Substitutions in a nanobody against a Thermobacillus DUF4279 protein

The surface that this nanobody (VHH) covered on its target, a DUF4279 domain-containing protein from Thermobacillus, consisted of strands bearing aromatic, aliphatic and charged side chains, a loop rich in glycine and lysine, and the C-terminal tail. All structures and binding outcomes described here were computed, and none was measured in an experiment.

Target sequence: MGHAVDHAFFSGDASLIIRGETLDFDEITRSLNVEPARCLRKGGKVSVGGKKVSKDFWMYRVKMRGNDPVGSLMQLLKELEPNIGYIHHLSDSGYDVCLRMYYQSELGQIYFEMPNELQALIAKFKVRLEFSILSWGGAV

Starting binder sequence: QLQLVESGGGLVQAGGSLRLSCTASGSADVMGWFRQGPGKEREFVAVIDLVFYEEYYVDSVKGRFTISRDNAKNTLYLQMNSLKSEDTAVYYCAAIKNRRNQLSYWGKGTRVTVSS

Modelled complex:
């Protein structure tokens, strides 16, 4: 346990998300050698809220285990690293490629550390990072 | 300010279904359901993020509960099927109106009792 991650998080995942006008879902799945959690064509609905995606959408996610967001991101990146060249190819071809950290907490203040190994690995991917860390701990 | 009013709770037999509703006084970026069972801490049940188009469920309800939203009515739903006695709780609707200014808003709750 080399990281000072406390038990603040109850849900979340780390994801690779690819968006584009026309995605070949089978090629992406095969090239990355992972099974996507979600694939949607332009015009498809992501949720029952009725909003339609504006581009094709491919996502692979690693669910957080044991309140360990750093571990889930590390696992995601290590699984993708063997095919990082394909990820670079997608970015270079104009597709929107991002890593998303989406975590939820019941606490009002949230703490975690990002160790050097993780930072170095993230940098190799050369993609946009998104953070959405939701705190439900403050009542209004 | 955002006001959230839950309804649809009640007494139901195990294996039955209920649909909870939450009417919001305005829009929100993220909405969800939390529950508190007798003698337990409040726990996450399901969340829908309307900006990132994501749904999340606690493992114990996955496949049985469905979160949804009526985009015309600012109303959040929780369809609860195959109910079990451990689903007995007060269910709270909650929302984050604007994730850039992250304040959470909570309803007063609606009681669900599942009898065996």
């Amino acid at each position: 346990m080399g990281h000072a991650v406390d038990h603040a998080f109850f849900s979340g995942d780390a994801s690779l998300i690819i968006r584009g006008e026309t995605l070949d879902f089978d090629e992406i799945t095969r090239s990355l050698n992972v099974e996507p959690a979600r694939c949607l064509r332009k015009g498809g609905k992501v949720s029952v809220g009725g909003k339609k995606v504006s581009k094709d959408f491919w996502m692979y996610r690693v669910k957080m285990r044991g309140n360990d967001p750093v571990g889930s991101l590390m696992q995601l990146l290590k699984e993708l690293e063997p095919n990082i060249g394909y990820i670079h190819h997608l970015s270079d071809s104009g597709y929107d490629v991002c890593l998303r950290m989406y975590y939820q907490s019941e606490l009002g203040q949230i703490y975690f550390e990002m160790p050097n190994e993780l930072q170095a690995l993230i940098a190799k991917f050369k993609v946009r990072l998104e953070f959405s860390i939701l705190s439900w701990g403050g009542a209004v | 300010q955002l006001q959230l009013v839950e309804s649809g709770g009640g007494l139901v037999q195990a294996g039955g279904s209920l649909r909870l509703s939450c009417t919001a006084s305005g829009s929100a970026d993220v909405m969800g359901w939390f529950r508190q069972g007798p003698g337990k801490e409040r726990e996450f049940v399901a969340v829908i993020d309307l900006v990132f188009y994501e749904e999340y469920y606690v493992d114990s309800v996955k496949g049985r509960f469905t979160i949804s939203r009526d985009n015309a009515k600012n109303t959040l739903y929780l369809q609860m099927n195959s109910l079990k006695s451990e689903d007995t709780a007060v269910y709270y609707c909650a929302a984050i109106k604007n994730r850039r200014n992250q304040l959470s808003y909570w309803g007063k709750g609606t009681r669900v009792t599942v009898s065996s």

Numbering ran sequentially along each chain, with no antibody scheme. In the starting model, binder Val30, Phe34, Val47, Ala94, Ile96 and Trp106 surrounded target Trp136, while binder Asp49, Phe52 and Tyr56 met target Tyr102. Each mutant was compared with the parent sequence, meaning the best design up to that point.

1. The substitution p.Leu50Asp replaced a binder leucine that only grazed Gly49 and Lys51 in the target's loop. The mutant was predicted to bind far better and became the parent sequence. Asp50 hydrogen-bonded to target Ser47, and binder Phe52 gained a backbone hydrogen bond to target Arg100, among other shifts. A small acidic side chain probably suited the lysine-rich loop better than a poorly packed hydrophobic one.

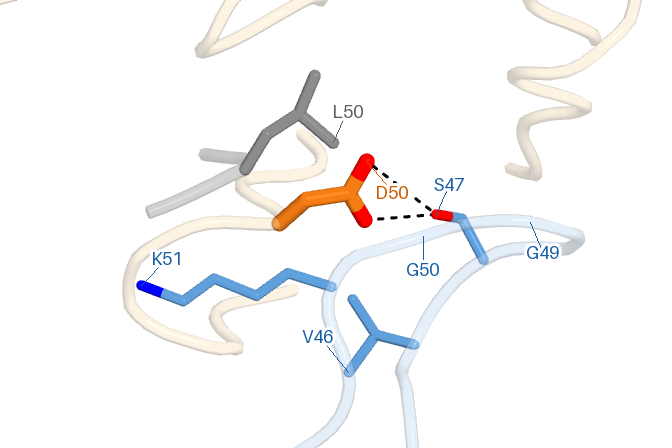
The p.Leu50Asp site, with the old side chain in gray, the new one in orange, and target Val46, Ser47, Gly49, Gly50 and Lys51 in blue. Throughout, dashed lines are the polar contacts of just the one model drawn; the discussion ignores those that don't recur across predictions.

2. Binder Tyr53 lay against target Leu40, Val46, Lys51, Val53 and Phe57, hydrogen-bonded to the backbone of Lys52, and made a backbone hydrogen bond to Arg38. Removing its hydroxyl with p.Tyr53Phe left predicted binding about the same, and the parent sequence stood. Phenylalanine kept much of the packing but lost the bond to Lys52, which therefore seemed dispensable.

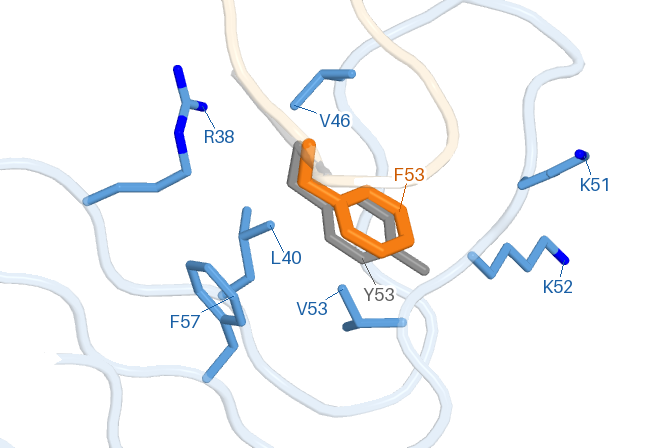
The p.Tyr53Phe site with target Arg38, Val46, Lys51, Lys52 and Val53.

3. In p.Leu103Tyr, an aromatic ring replaced a binder leucine that brushed Gly138 and Val140 in the target's tail. The predicted effect was neutral, so leucine stayed. Tyrosine rested on target Ala139, a small partner that apparently offered the ring little advantage.

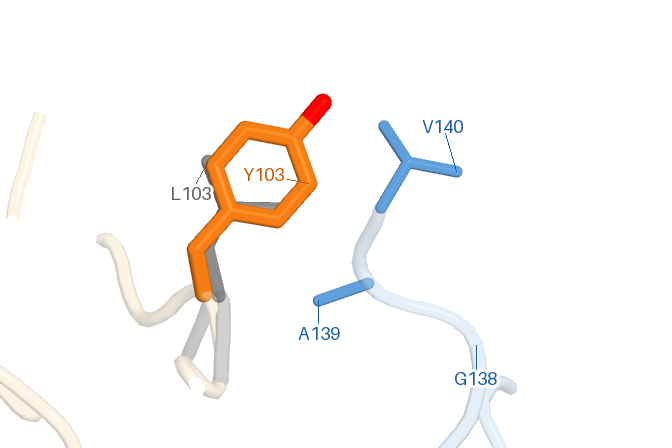
The p.Leu103Tyr site with target Gly138, Ala139 and Val140.

4. The substitution p.Tyr53Ala removed the whole binder ring that lay against target Leu40, Phe57 and the lysine-rich loop. By the score, the mutant was level with the parent sequence, and it was not kept. Ala53 retained only the backbone bond to target Arg38, while binder Asn71 gained a bond to the backbone of target Gly49. The ring's packing seemed to be either of little value or readily compensated.

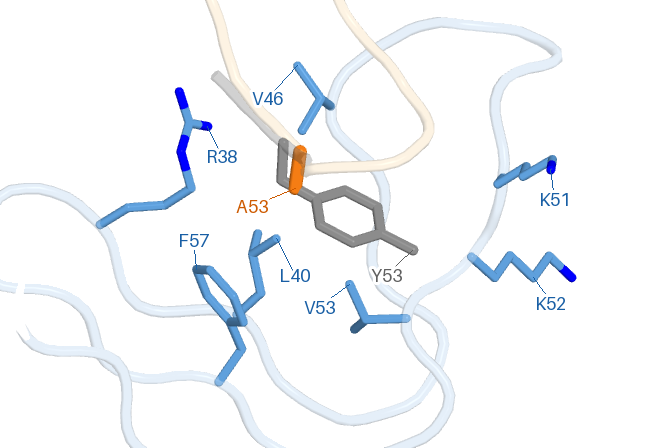
The p.Tyr53Ala site with target Arg38, Leu40, Val46, Val53 and Phe57.

5. Binder Ala94, which sat against target Trp136, was enlarged by p.Ala94Leu. This was expected to hurt, and alanine was retained. Leucine found no stable target contact, and the salt bridge from binder Asp59 to target Lys63 disappeared. The added bulk may have shifted the way the binder sat.

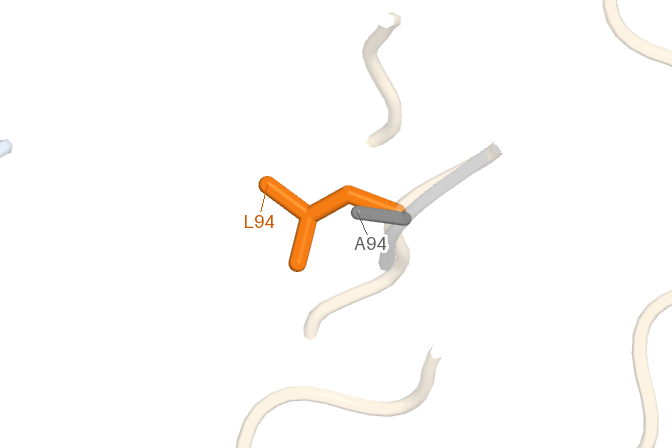
The p.Ala94Leu site, with the old binder laid onto the new pose and no target residue near enough to draw.

6. The substitution p.Gln102His altered a binder glutamine that hydrogen-bonded to the backbone of target Ile133 and Ser135. Predicted binding hardly moved, and the parent sequence stood. Histidine merely skimmed Ser135, suggesting that the glutamine's bonds gave little net benefit, as can happen when water competes for the same groups.

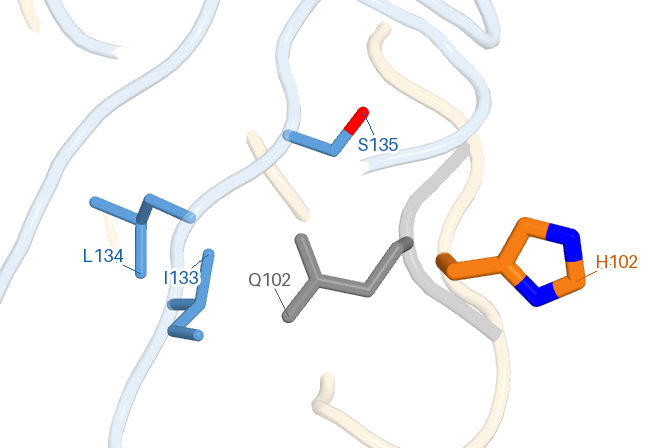
The p.Gln102His site with target Ile133, Leu134 and Ser135.

7. With p.Tyr53Ile, a branched aliphatic side chain replaced the binder ring beside target Val46, Lys51 and Val53. It was expected neither to help nor to hurt and was not carried forward. Isoleucine packed against target Arg38, Leu40, Val53 and Phe57 without the tyrosine's hydrogen bonds, so neither those bonds nor aromaticity appeared essential.

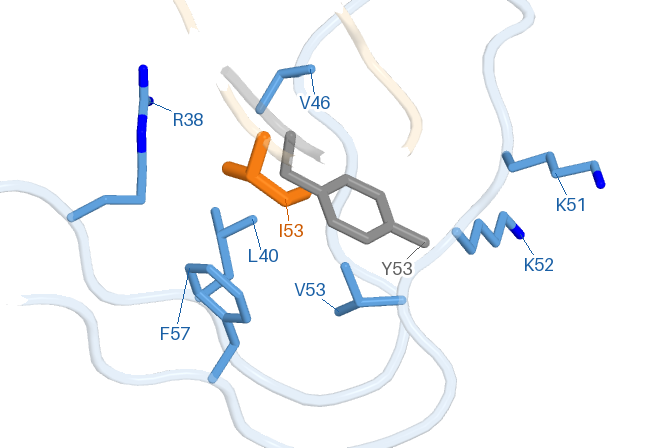
The p.Tyr53Ile site with target Arg38, Leu40, Val53 and Phe57.

8. Binder Gly32, in marginal contact with target Trp136, received a large side chain through p.Gly32Tyr. The mutant was far inferior by the score and was dropped. It could not be placed reliably on the target, so no new contacts could be read. Crowding near the tryptophan was a plausible cause.

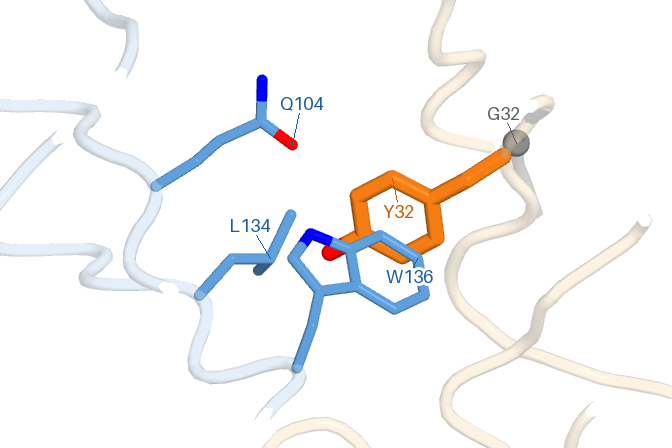
The p.Gly32Tyr mutant laid onto the earlier design's pose, with target Gln104, Leu134 and Trp136.

9. The substitution p.Tyr53Gly deleted the binder side chain that spanned target Leu40, Phe57 and the lysine-rich loop. The predicted effect was strongly negative, and tyrosine stayed. Glycine scarcely reached target Arg38 and Val46, binder Asp49 lost its packing against target Tyr102, and the backbone bond of binder Phe52 moved from target Arg100 to Arg38. Since alanine had been tolerated, glycine's backbone flexibility was a likelier cause than the missing ring.

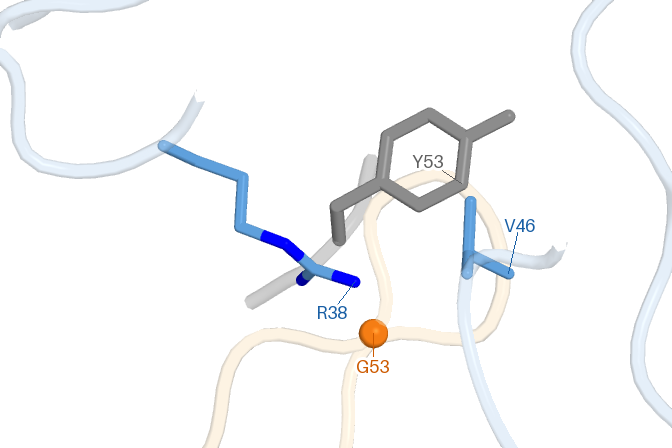
The p.Tyr53Gly site with target Arg38 and Val46, the old binder laid onto the new pose.

10. Binder Glu55 formed a salt bridge with target Arg38 and a backbone hydrogen bond to Arg61, and p.Glu55Asp shortened it by a methylene group. Predicted to bind better, this mutant became the parent sequence. Aspartate made the same interactions, so the contacts did not explain the gain. Possibly the shorter side chain gave up less freedom on binding.

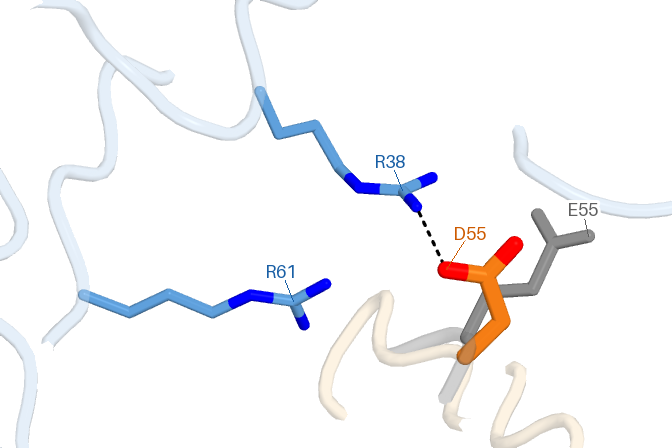
The p.Glu55Asp site with target Arg38 and Arg61.

11. In p.Gln102Ser, a small polar residue replaced the binder glutamine bonded to the backbone of target Ile133 and Ser135. The predicted effect was negligible, leaving the parent sequence in place. Serine only grazed Ser135, while binder Leu103 gained packing against target Gly138. As with histidine, the lost bonds seemed to matter little.

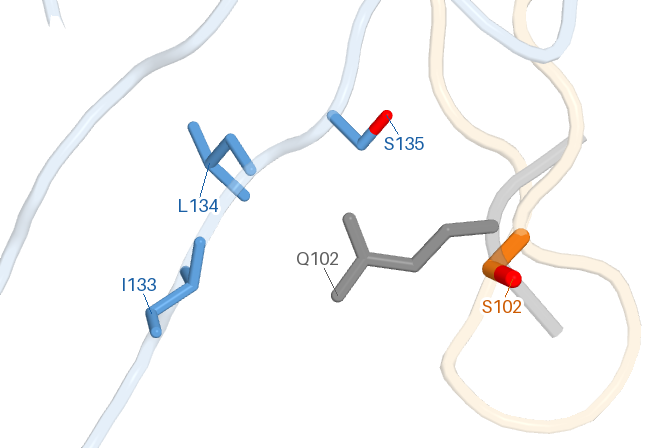
The p.Gln102Ser site with target Ile133, Leu134 and Ser135.

12. Binder Val47, by now only lightly touching target Gln104 and Trp136, was enlarged by p.Val47Tyr. The mutant was predicted to bind far worse and was discarded. Tyrosine did pack against target Tyr102 and Gln104, so the contacts alone did not account for the loss. Fitting a ring there may have strained the surrounding interface.

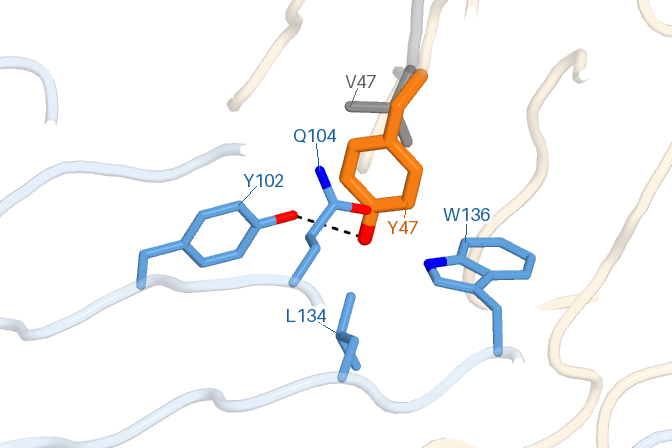
The p.Val47Tyr site with target Tyr102, Gln104, Leu134 and Trp136.

13. The substitution p.Glu54Asp shortened a binder glutamate that formed salt bridges with target Arg61 and Arg100, touched Met59 and Tyr102, and lay near the like-charged Asp13. Mutant and parent sequence were comparable by the score, and glutamate stayed. Aspartate, still near Asp13, paired with target Arg38 and Arg61. The arginine cluster probably offered partners to an acid of either length.

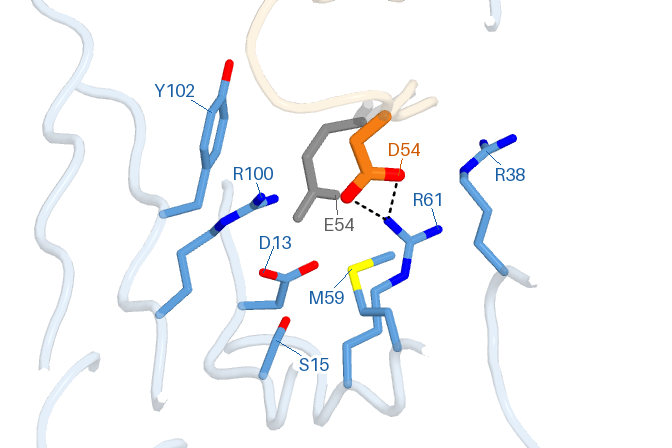
The p.Glu54Asp site with target Asp13, Arg38, Arg61 and Arg100.

14. Binder Ser104 packed against target Trp136, hydrogen-bonded to the backbone of Trp136 and Ala139, and paired its own backbone with Gly138 and Val140. Its replacement in p.Ser104Leu had a negative predicted effect and was not kept. Only the packing against Trp136 survived, and binder Tyr105 lost contact with target Val140. The small hydroxyl side chain had probably helped hold the tail in place.

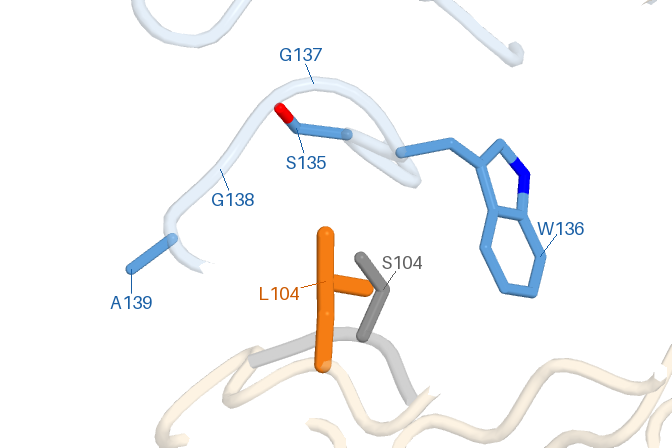
The p.Ser104Leu site with target Ser135 through Ala139.

15. With p.Tyr56Glu, an acid replaced a binder ring that touched target Gly12, Asp13 and Arg61 and hydrogen-bonded to Asp13. No real change in binding was predicted, so the parent sequence remained. Glutamate formed salt bridges with target Arg61 and Lys63, which perhaps just offset the lost packing and hydrogen bond.

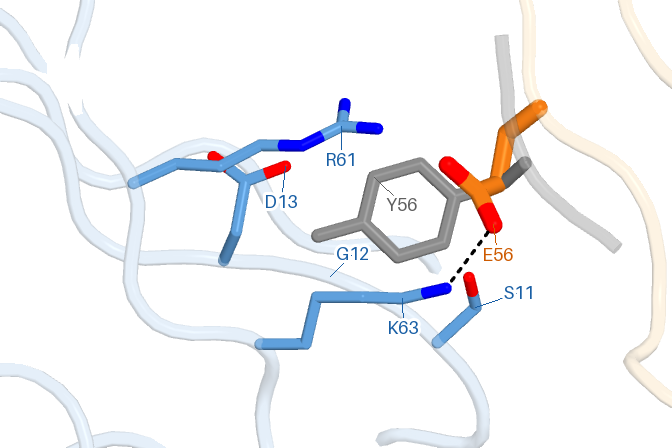
The p.Tyr56Glu site with target Gly12, Asp13, Arg61 and Lys63.

16. The substitution p.Ser104Met put a long, flexible side chain in place of the binder serine bonded to the target's tail. It was expected to hurt greatly, and serine was retained. Methionine touched target Trp136 but made none of the hydrogen bonds, and binder Leu103 and Tyr105 both lost their packing against target Val140. Flexibility apparently could not make up for serine's size and hydroxyl.

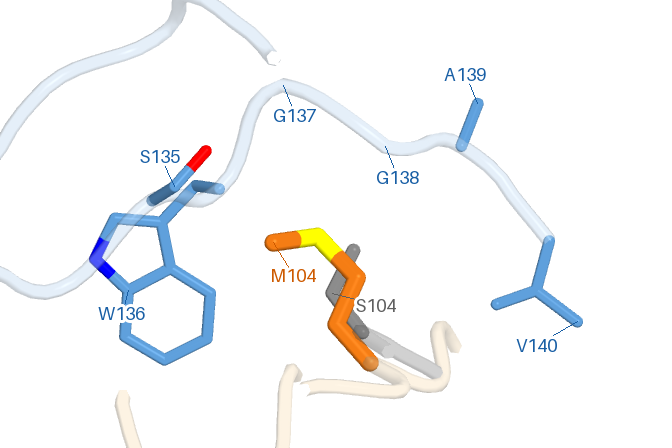
The p.Ser104Met site with target Ser135 through Val140.

17. Binder Phe52 lay on target Arg100, Tyr102 and Ser132, with a backbone hydrogen bond to Arg100, and p.Phe52Val made it smaller. The mutant was superior by the score and became the parent sequence. Valine kept all but the Ser132 contact. Nearby, binder Asp50 exchanged its bond to target Ser47 for one to the backbone of Lys51. A similar shift had accompanied the neutral p.Tyr56Glu, so the gain may instead have reflected an easier fit of the compact valine.

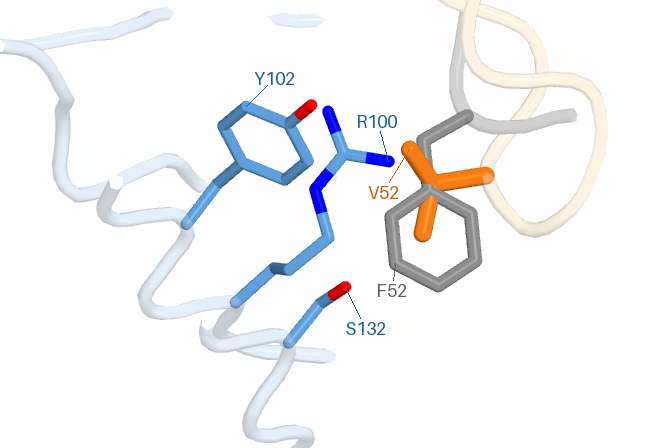
The p.Phe52Val site with target Arg100, Tyr102 and Ser132.

The best design overall combined p.Leu50Asp, p.Glu55Asp and p.Phe52Val. It was predicted to bind far better than the starting design, and its interface was modelled with confidence.

Final binder sequence: QLQLVESGGGLVQAGGSLRLSCTASGSADVMGWFRQGPGKEREFVAVIDDVVYEDYYVDSVKGRFTISRDNAKNTLYLQMNSLKSEDTAVYYCAAIKNRRNQLSYWGKGTRVTVSS

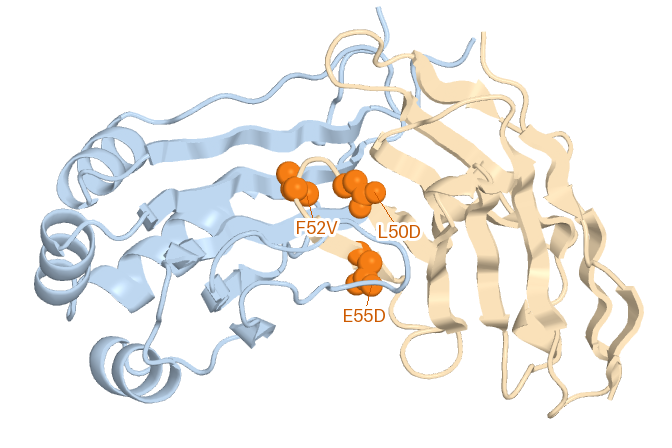
The whole final complex, with the target in pale blue, the binder in pale orange, and the side chains that differ from the start as orange spheres.

The predictions favored a binder with an acidic segment facing the target's basic residues: Asp50 at the lysine-rich loop, Asp55 at target Arg38, and either acid at binder position 54 among the arginines. Valine was preferred to phenylalanine at binder position 52, against target Arg100 and Tyr102. Binder Val30, Phe34, Ala94, Ile96 and Trp106 supplied a hydrophobic surround for target Trp136, although only Ala94 among these was varied, and binder Ser104 held the tail through hydrogen bonds.

Binder positions 53, 56, 102 and 103 accepted other side chains without predicted gain, so a wealth of contacts was a poor guide to importance. The changes to avoid, by the predictions, were glycine at binder position 53, larger hydrophobic residues in place of Ser104, and added bulk at Gly32, Val47 or Ala94, where the surface around target Trp136 favored small residues.